Fitting an antibody to the face of a cupin barrel

The surface this antibody covers combines a patch of largely hydrophobic strands with loops rich in histidine, and carries several arginines. It belongs to a cupin 2 conserved barrel domain-containing protein from Dictyobacter alpinus. Every structure and outcome here is a model's prediction of how the two meet, and none comes from an experiment.

The target sequence: MVEELKASDQSEAQLPHYMTLSDALALAQFEDTKPHVQLISEKDDVRVVLFSFKAGQRLRDHHTSHCIIVQSVQGDLVFSTSDCTARLRPGMVLQLDAHVVHGVVAQTDAIMLLMML

The starting antibody Fv: VH: DVQLQESGPSLVKPSQTLSLTCSVTGDSDIINEFSWIRKFPGNRLEYMGYVNEYLRIYYNPSLKSRISITRDTSKNQYYLDLNSVTTEDTATYYCANLGLEYWGQGTLVTVSA VL: DIVLTQSPATLSVTPGNSVSLSCRASQSVRKFVHWYQQKSHESPRLLIKYATRRESGIPSRFSGSGSGTDFTLSINSVETEDFGMYFCQQDYDDQMTFGGGTKLEIK

This is the structural model for those sequences.
Amino acid sequence: MVEELKASDQSEAQLPHYMTLSDALALAQFEDTKPHVQLISEKDDVRVVLFSFKAGQRLRDHHTSHCIIVQSVQGDLVFSTSDCTARLRPGMVLQLDAHVVHGVVAQTDAIMLLMML
Amino acid sequence: DVQLQESGPSLVKPSQTLSLTCSVTGDSDIINEFSWIRKFPGNRLEYMGYVNEYLRIYYNPSLKSRISITRDTSKNQYYLDLNSVTTEDTATYYCANLGLEYWGQGTLVTVSA
Amino acid sequence: DIVLTQSPATLSVTPGNSVSLSCRASQSVRKFVHWYQQKSHESPRLLIKYATRRESGIPSRFSGSGSGTDFTLSINSVETEDFGMYFCQQDYDDQMTFGGGTKLEIK
């Protein structure tokens, strides 16, 4: 009964509450004057955020009290700390400890996924 | 260059809600994160709360559930609501970016019967 | 919460002399202390970030030092425009806090 109704019409898939699914490339929105930032999900103290940069846009140096994991979904970014710069190409994953000051500059239009743990 | 400006009432009665707006203009690479700070008579500064670069909201525990910080990025505006004010909430209120590099000019709010 | 204690509360100085202002944290904040100047009827102005980094446009007579719990703002050869309030602030913890301030006044 339930599966037939879901398959027939208005069958917009509803995910169970234990699951969130997002298409980062479809969600990306770019702004002319600043990086676009949007919350993807927040659950159990894990925050997932999507950044969309036009080339040359940046996040200024900052830090948090949380570990972060960062991935380029599309485009190239430069990730910097006081001691290091790293190029973040699509598919590369960067993990940063809490209390490390860092900044990001988009080298191309870029879509960056960030998870704050 | 970046400019921040606070606007809202200069006089609020006890038990009412204080509502302030921060408007941001100019070079905008900082307008995704912001802070509210106030200075009491006697030069004591208090960090009221902030929204960080990852959209996480933090409120000073001393303000408990009285404070609400929100934003409208389409208008480049950031908002402070402080409920149930008393005369002890009389202060100059500032908005700033999270790193406190850029500050508004401040607005004096007096809470008086 | 992390308490920042500034001393002295008031410091009187003749222009041309040098001074040091103290900020002590109740626990280690590593280098996450920042210094601000506030003159009468003005907004605070960031001077030093991360204990030692002078911000753009800040005169070289201002310098910061320290880490952990003890921090110092130094002003070499104080000028008349330097008088006012000085605050330290920490953002190591989510509950960001300010020190009580030091008033720098003309002797």
């Amino acid at each position: 009964m339930v599966e037939e109704l879901k398959a027939s019409d208005q069958s917009e898939a509803q995910l169970p509450h234990y699951m969130t699914l997002s298409d980062a490339l479809a969600l990306a929105q770019f702004e002319d004057t600043k990086p676009h930032v949007q919350l993807i999900s927040e659950k159990d103290d894990v925050r997932v955020v999507l950044f969309s940069f036009k080339a040359g846009q940046r996040l200024r140096d900052h830090h948090t009290s949380h570990c972060i994991i960062v991935q380029s979904v599309q485009g190239d970014l430069v990730f910097s700390t006081s001691d290091c710069t790293a190029r973040l190409r699509p598919g590369m994953v960067l993990q940063l400890d809490a209390h490390v000051v860092h900044g990001v500059v988009a080298q191309t239009d870029a879509i960056m996924l960030l998870m704050m743990l | 260059d970046v400019q921040l400006q606070e606007s809202g009432p200069s006089l609020v009665k006890p038990s009412q809600t204080l509502s302030l707006t921060c408007s941001v203009t100019g070079d905008s690479d900082i307008i995704n994160e912001f802070s509210w700070i106030r200075k009491f008579p006697g030069n004591r500064l208090e960090y009221m709360g902030y929204v960080n670069e990852y959209l996480r909201i933090y409120y000073n525990p001393s303000l408990k559930s009285r404070i609400s910080i929100t934003r409208d990025t389409s208008k480049n505006q950031y908002y402070l609501d402080l409920n149930s004010v008393t005369t002890e909430d009389t202060a100059t209120y500032y908005c700033a970016n999270l790193g406190l590099e850029y500050w508004g000019q401040g607005t004096l709010v007096t809470v008086s019967a | 919460d992390i308490v920042l204690t500034q001393s002295p509360a008031t410091l009187s100085v003749t222009p041309g002399n040098s001074v040091s202002l103290s900020c002590r944290a109740s626990q280690s904040v590593r280098k996450f202390v920042h210094w601000y100047q506030q003159k009468s009827h003005e907004s605070p102005r960031l001077l030093i970030k991360y204990a030692t980094r002078r911000e753009s446009g800040i005169p070289s007579r201002f310098s910061g030092s320290g880490s952990g719990t003890d921090f110092t703002l130094s002003i070499n050869s104080v000028e008349t425009e330097d008088f006012g309030m000085y605050f330290c602030q920490q953002d190591y913890d989510d509950q960001m806090t300010f020190g009580g301030g030091t008033k720098l006044e003309i002797k």

Residues are numbered sequentially along each chain, not by an antibody scheme. Antibody residues are marked heavy or light, and all others belong to the target. Each design is built on and compared with the incumbent, the best so far.

What happens with heavy G99S and light R30G? Heavy Gly99 has no lasting contact with the target, and light Arg30 only grazes Ala98 and His99. The design is more likely to bind, by the model, and becomes the incumbent. Neither new residue holds the target, though heavy Tyr54 now reaches Val49 and light Asp94 hydrogen bonds to His66. Any benefit seems indirect, and cannot be assigned to either substitution.

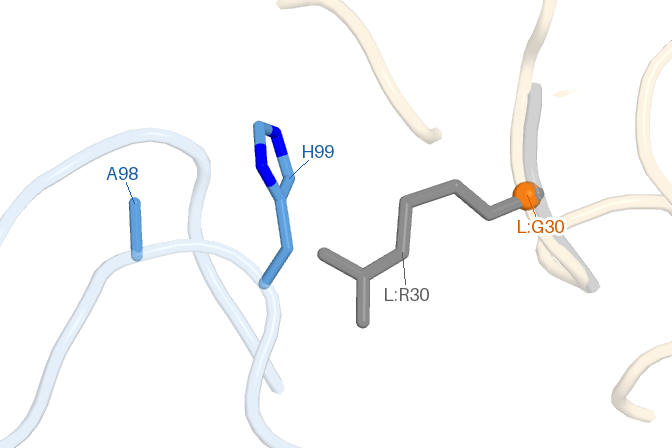
Light R30G beside target Ala98 and His99, with the old side chain in gray, the new one in orange and target residues in blue. Only one of the repeated predictions is pictured each time, with dashes for its possible hydrogen bonds; the discussion ignores those that don't recur across predictions.

How do heavy E53Y and light Q95N fare? Heavy Glu53 rests against His62, while light Gln95 stays clear of the target. The pair is predicted to strengthen binding, and both are carried forward. Heavy Tyr53 keeps the His62 contact, and heavy Ile31 gains a backbone hydrogen bond to Lys34 and a contact with Pro35. An aromatic ring may suit the histidine better than a carboxylate does, though the tyrosine is not tested alone.

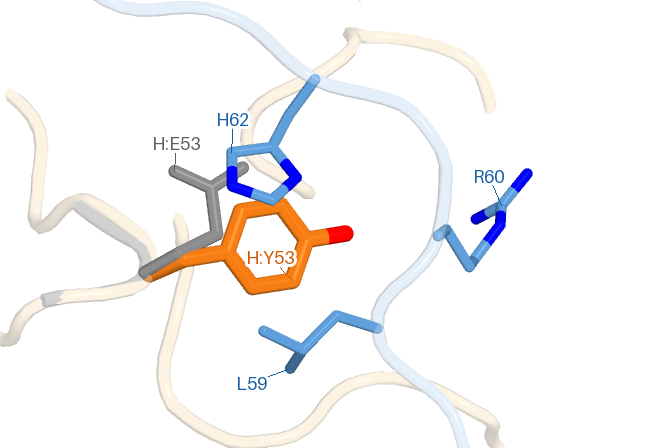
Heavy E53Y with target Leu59, Arg60 and His62.

What about heavy Y53H and Y58N with light Y50K and D91K? Heavy Tyr53 meets His62, and heavy Tyr58 brushes His66 and Met116. Light Tyr50 lies against Val101, and light Asp91 holds His63. By the model, this design is far less likely to bind. It cannot be placed reliably on the target, so there are no new contacts to interpret. Losing three tyrosines while adding positive charge may be too much.

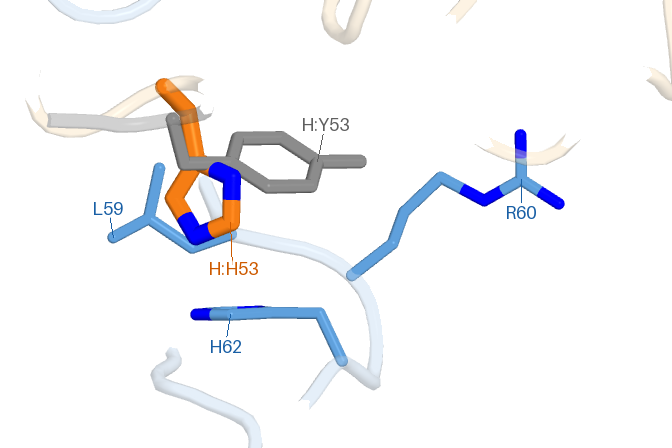
Heavy Y53H with target Leu59, Arg60 and His62.

Does anything change with heavy I31A and R56K? Heavy Ile31 touches Lys34 and Pro35, and heavy Arg56 forms a salt bridge with Glu42 while leaning on Arg47 and Met116. Predicted binding is about the same, and the incumbent stays. Heavy Lys56 keeps those partners, with its charge close to that of Arg47, while heavy Ala31 just skims Lys34. Lysine seems an adequate stand-in for arginine here.

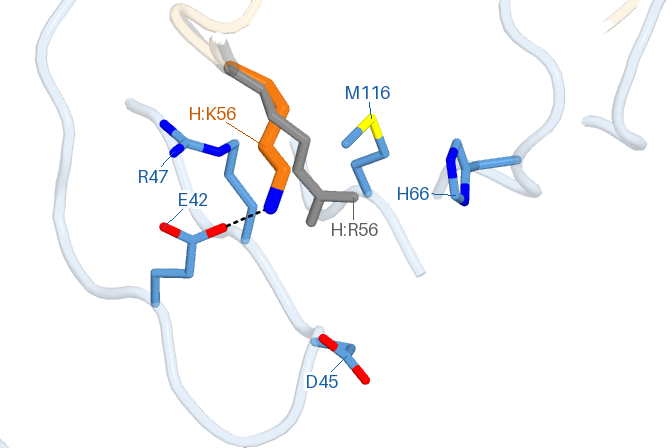
Heavy R56K with target Glu42, Arg47 and Met116.

What do light F32L and Y92Q do? Light Phe32 spans His63, His99 and Val101, and light Tyr92 sits against His99 and hydrogen bonds to it through its backbone. The substitutions are predicted to weaken binding. Light Gln92 preserves both interactions, but light Leu32 reaches only His63. The broad phenylalanine ring probably bridges these loops better than leucine can, although losing the tyrosine may matter too.

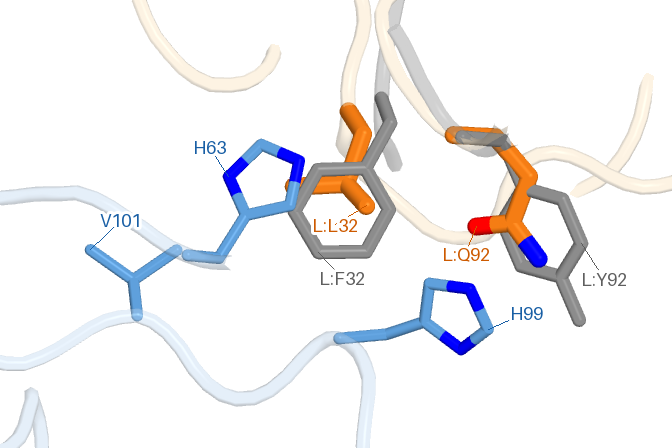
Light F32L and Y92Q with target His63, His99 and Val101.

Where do heavy Y58E and light Y50R lead? The old tyrosines make a glancing contact with His66 and Met116, and a firmer one with Val101, respectively. The model finds this design less likely to bind. Light Arg50 still meets Val101, heavy Glu58 is out of contact, and heavy Tyr54 no longer rests against His62. A charged side chain may be a poor partner for valine, but either substitution could be responsible.

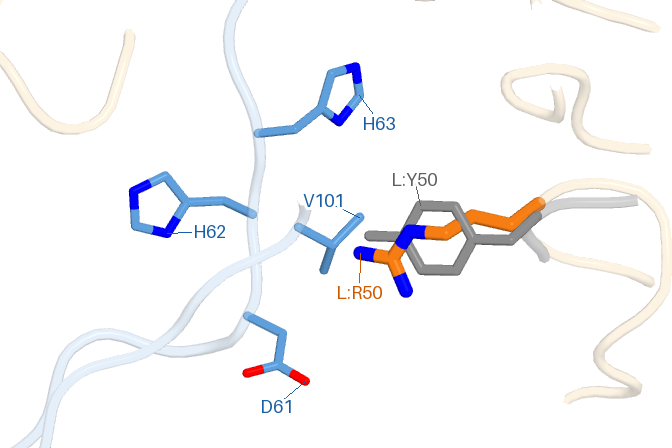
Light Y50R with target Asp61, His62, His63 and Val101.

And heavy I30V with light D91S? Heavy Ile30 only brushes Lys34, while light Asp91 lies against His63 and makes a backbone hydrogen bond to it. Weaker binding is predicted. Light Ser91 keeps only the hydrogen bond, and heavy Val30 grazes Arg60. Heavy Ile31 loses its bond to Lys34, and heavy Tyr54 its close fit against His62, hinting that a small change can shift the neighboring loops.

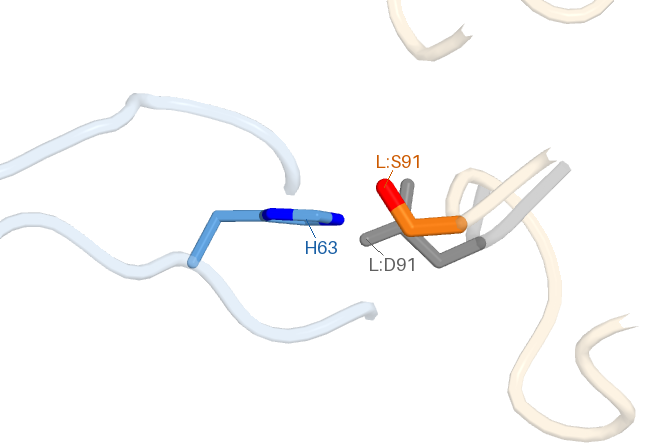
Light D91S with target His63.

What comes of heavy Y102G and light Y50K? Heavy Tyr102 lightly touches Arg60, and light Tyr50 covers Val101. Together they are predicted to weaken binding greatly. Light Lys50 still reaches Val101, but heavy Gly102 touches nothing and heavy Ile31 lets go of Lys34 and Pro35. Glycine may loosen the base of CDR-H3, and this is another loss involving a positive charge at light position 50.

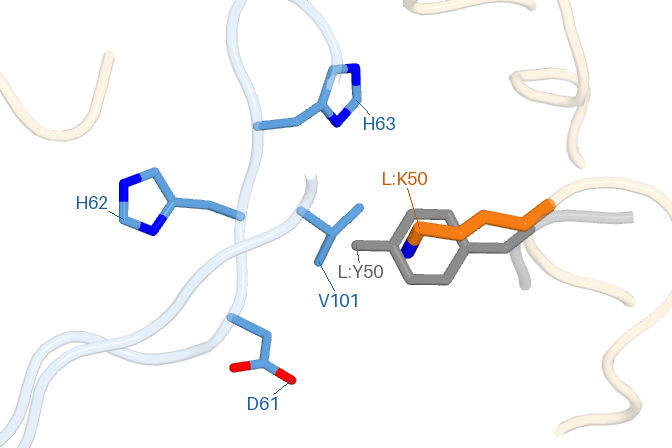
Light Y50K with target Asp61, His62, His63 and Val101.

How does the interface take heavy D29Y, I31L, L55F and Y102F? Heavy Asp29 forms salt bridges with Arg58 and Arg60, and heavy Leu55 lies on Val37 and Gln38. Heavy Ile31 holds Lys34 and Pro35, while heavy Tyr102 skims Arg60. The result is much less likely to bind, by the model. Heavy Phe55 extends to Leu39 and Val49, heavy Leu31 keeps both neighbors, and heavy Phe102 loses touch. Heavy Tyr29 hydrogen bonds to Arg60 but cannot form salt bridges, a loss that may outweigh the added hydrophobic contact.

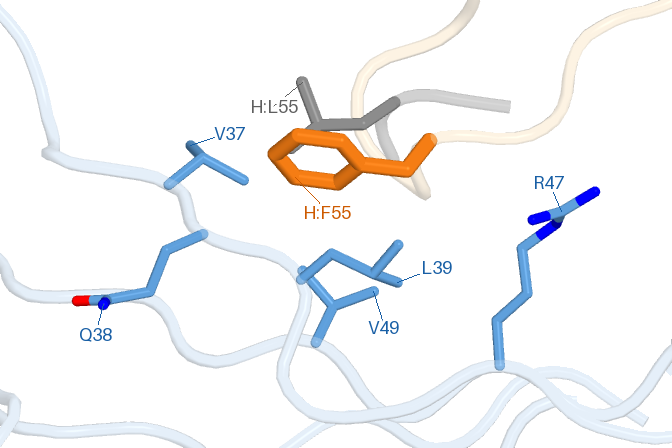
Heavy L55F with target Val37, Gln38, Leu39 and Val49.

What follows from heavy I30V and I31Y with light Y50H and Y92E? The heavy isoleucines sit by Lys34, the second also meeting Pro35, and the light tyrosines rest on Val101 and His99. Predicted binding weakens sharply. Light His50 keeps Val101, and light Glu92 adds a hydrogen bond to His99. Heavy Tyr31 touches Lys34 but loses the backbone bond and Pro35, and light Asp94 releases Ser65. The bulky ring may displace CDR-H1, though no substitution is isolated.

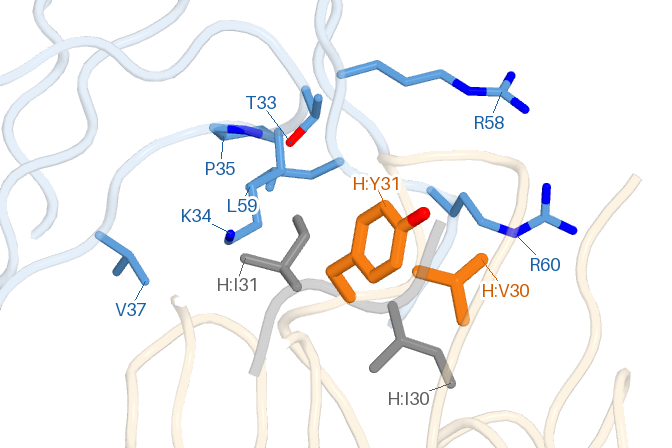
Heavy I31Y and I30V with target Lys34, Pro35 and Arg60.

What is the effect of heavy R56E and S99G? Heavy Arg56 pairs with Glu42 and leans on Arg47 and Met116, while heavy Ser99 just reaches Arg60. This design is less likely to bind, according to the model. Heavy Glu56 stays against Arg47 and Met116 but gives up the salt bridge, which suggests that the position prefers a positive charge. Restoring the starting glycine, which makes no contact, may also contribute.

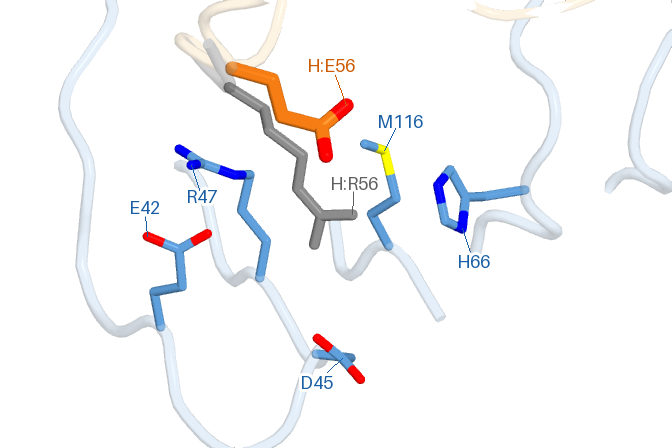
Heavy R56E with target Glu42, Arg47 and Met116.

How about heavy D29Q, I31T and L55V with light Y92W? The old residues engage, in order, Arg58 and Arg60, Lys34 and Pro35, Val37 and Gln38, and His99. The set is predicted to weaken binding severely. Heavy Gln29 trades the salt bridges for a hydrogen bond to the Arg58 backbone. Heavy Thr31 loses Lys34, heavy Val55 loses Gln38 while gaining a backbone bond to Arg47, and light Trp92 keeps His99. The missing negative charge is again a plausible cause.

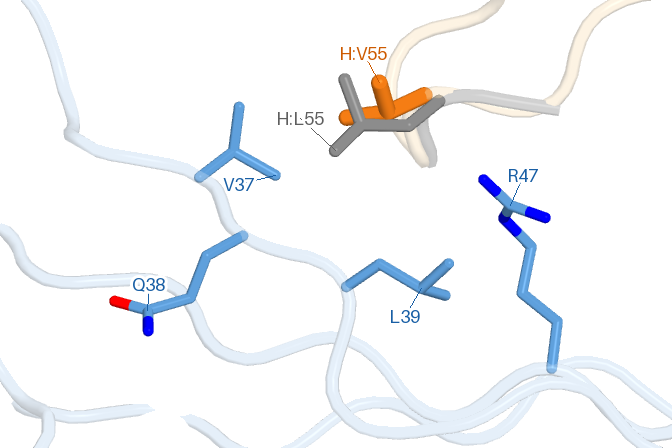
Heavy L55V with target Val37, Gln38 and Arg47.

What do heavy I30M and L55N bring alongside light Y50F and Y92N? Heavy Ile30 grazes Lys34, heavy Leu55 covers Val37 and Gln38, and the light tyrosines meet Val101 and His99. Binding becomes far less likely in the model, which finds no dependable arrangement for the complex. Replacing leucine and tyrosine with small, polar asparagines may remove useful packing, but there are no contacts to check that against.

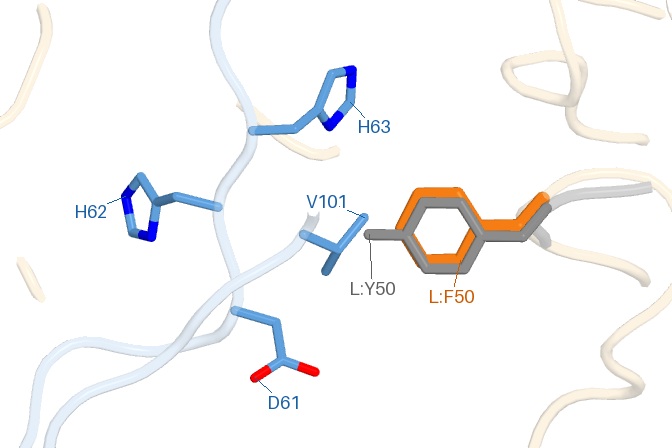
Light Y50F with target Asp61, His62, His63 and Val101.

What if heavy R56K is paired with light D91S? Heavy Arg56 bridges to Glu42 beside Arg47 and Met116, and light Asp91 holds His63. The model sees essentially no change in the likelihood of binding, so the incumbent remains. Heavy Lys56 retains the salt bridge and light Ser91 the backbone bond. Serine therefore looks tolerable, which shifts suspicion for the earlier loss with light D91S toward heavy I30V.

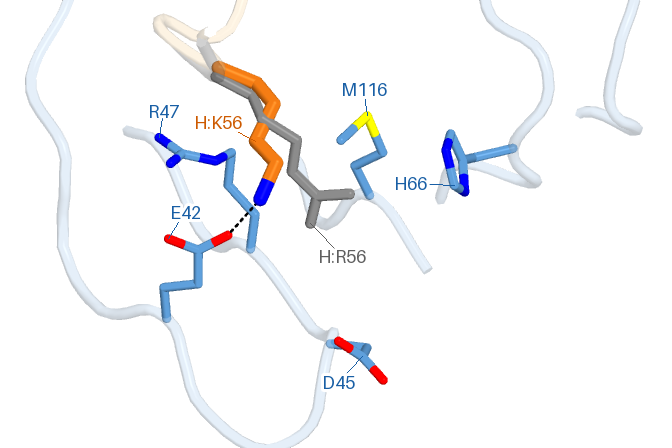
Heavy R56K with target Glu42, Arg47 and Met116.

How do heavy D29E and Y54S play out? Heavy Asp29 pairs with Arg58 and Arg60. Heavy Tyr54 nestles among Val49, Phe51, His62, Thr64, Leu114 and Met116, hydrogen bonding to His62 and His102 and, through its backbone, to Arg47. A large drop in binding strength is predicted. Heavy Glu29 preserves the salt bridges, but heavy Ser54 holds only Arg47. The emptied pocket is the likeliest explanation.

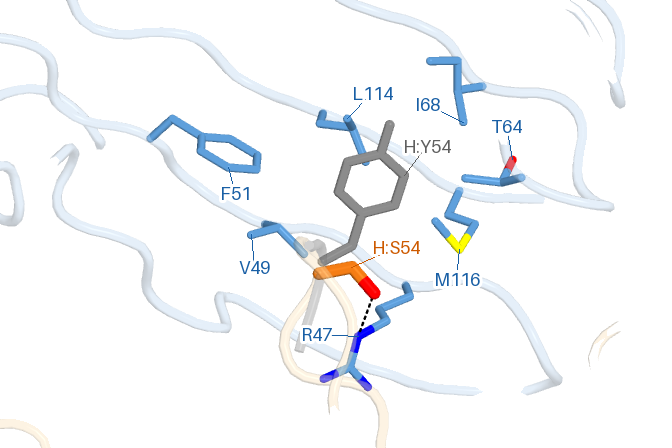
Heavy Y54S with target Arg47, Val49, Phe51, Thr64, Leu114 and Met116.

What happens when heavy E101D joins light G30E, Y50H and R53K? Heavy Glu101 forms a salt bridge with Arg60 and light Tyr50 rests on Val101, while light Gly30 and Arg53 make no lasting contact. The combination is predicted to strengthen binding and becomes the incumbent. Heavy Asp101 and light His50 keep those partners, light Glu30 brushes His99, and light Lys53 stays clear. Heavy Tyr53 gains Arg60, while heavy Asp29 loses Arg58. These modest shifts do not clearly explain the gain.

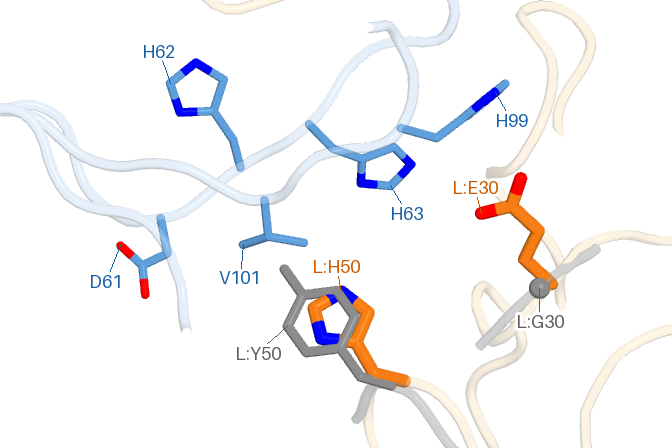
Light Y50H and G30E with target His63, His99 and Val101.

Where do heavy Y54N and Y58F leave things? Heavy Tyr54 fills the pocket and bonds to His62 and His102, while heavy Tyr58 skims His66 and Met116. This design is much less likely to bind, by the model. Heavy Asn54 keeps only Val49 and the backbone bond to Arg47, and heavy Phe58 makes no contact. As with serine, a small polar side chain apparently cannot replace the ring and its hydroxyl.

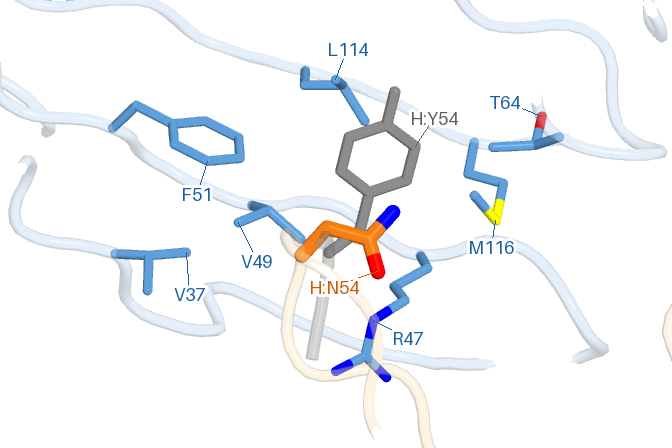
Heavy Y54N with target Arg47, Val49, Phe51, Leu114 and Met116.

The best design overall carries heavy E53Y, G99S and E101D with light R30E, Y50H, R53K and Q95N, relative to the start. The model places it confidently and finds it far more likely to bind than the starting antibody.

Its sequence: VH: DVQLQESGPSLVKPSQTLSLTCSVTGDSDIINEFSWIRKFPGNRLEYMGYVNYYLRIYYNPSLKSRISITRDTSKNQYYLDLNSVTTEDTATYYCANLSLDYWGQGTLVTVSA VL: DIVLTQSPATLSVTPGNSVSLSCRASQSVEKFVHWYQQKSHESPRLLIKHATKRESGIPSRFSGSGSGTDFTLSINSVETEDFGMYFCQQDYDDNMTFGGGTKLEIK

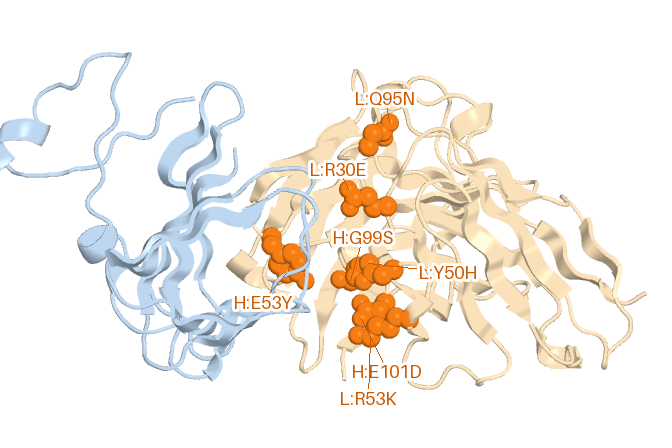
The whole final complex, with the target in pale blue, the binder in pale orange and side chains that differ from the start as orange spheres.

For this target, the predictions favor a tyrosine at heavy 54, filling the hydrophobic pocket around Phe51, Leu114 and Met116 and hydrogen bonding to His62 and His102. Beside it they favor tyrosine at heavy 53, leucine at heavy 55 over Val37, and arginine or lysine at heavy 56 facing Glu42. Acidic residues at heavy 29 and 101 suit Arg60. On the histidine-rich loops, the preference is for rings: light Phe32, light Tyr92, and histidine or tyrosine at light 50. Light Asp91 and Asp94 add hydrogen bonds, though the former can apparently be serine.

The predictions argue against shrinking heavy 54, neutralizing heavy 29, reversing the charge at heavy 56, or putting lysine or arginine at light 50, and they cast doubt on replacing heavy Ile30. Because substitutions always come in groups here, these preferences remain inferences, firmest where different designs tell the same story.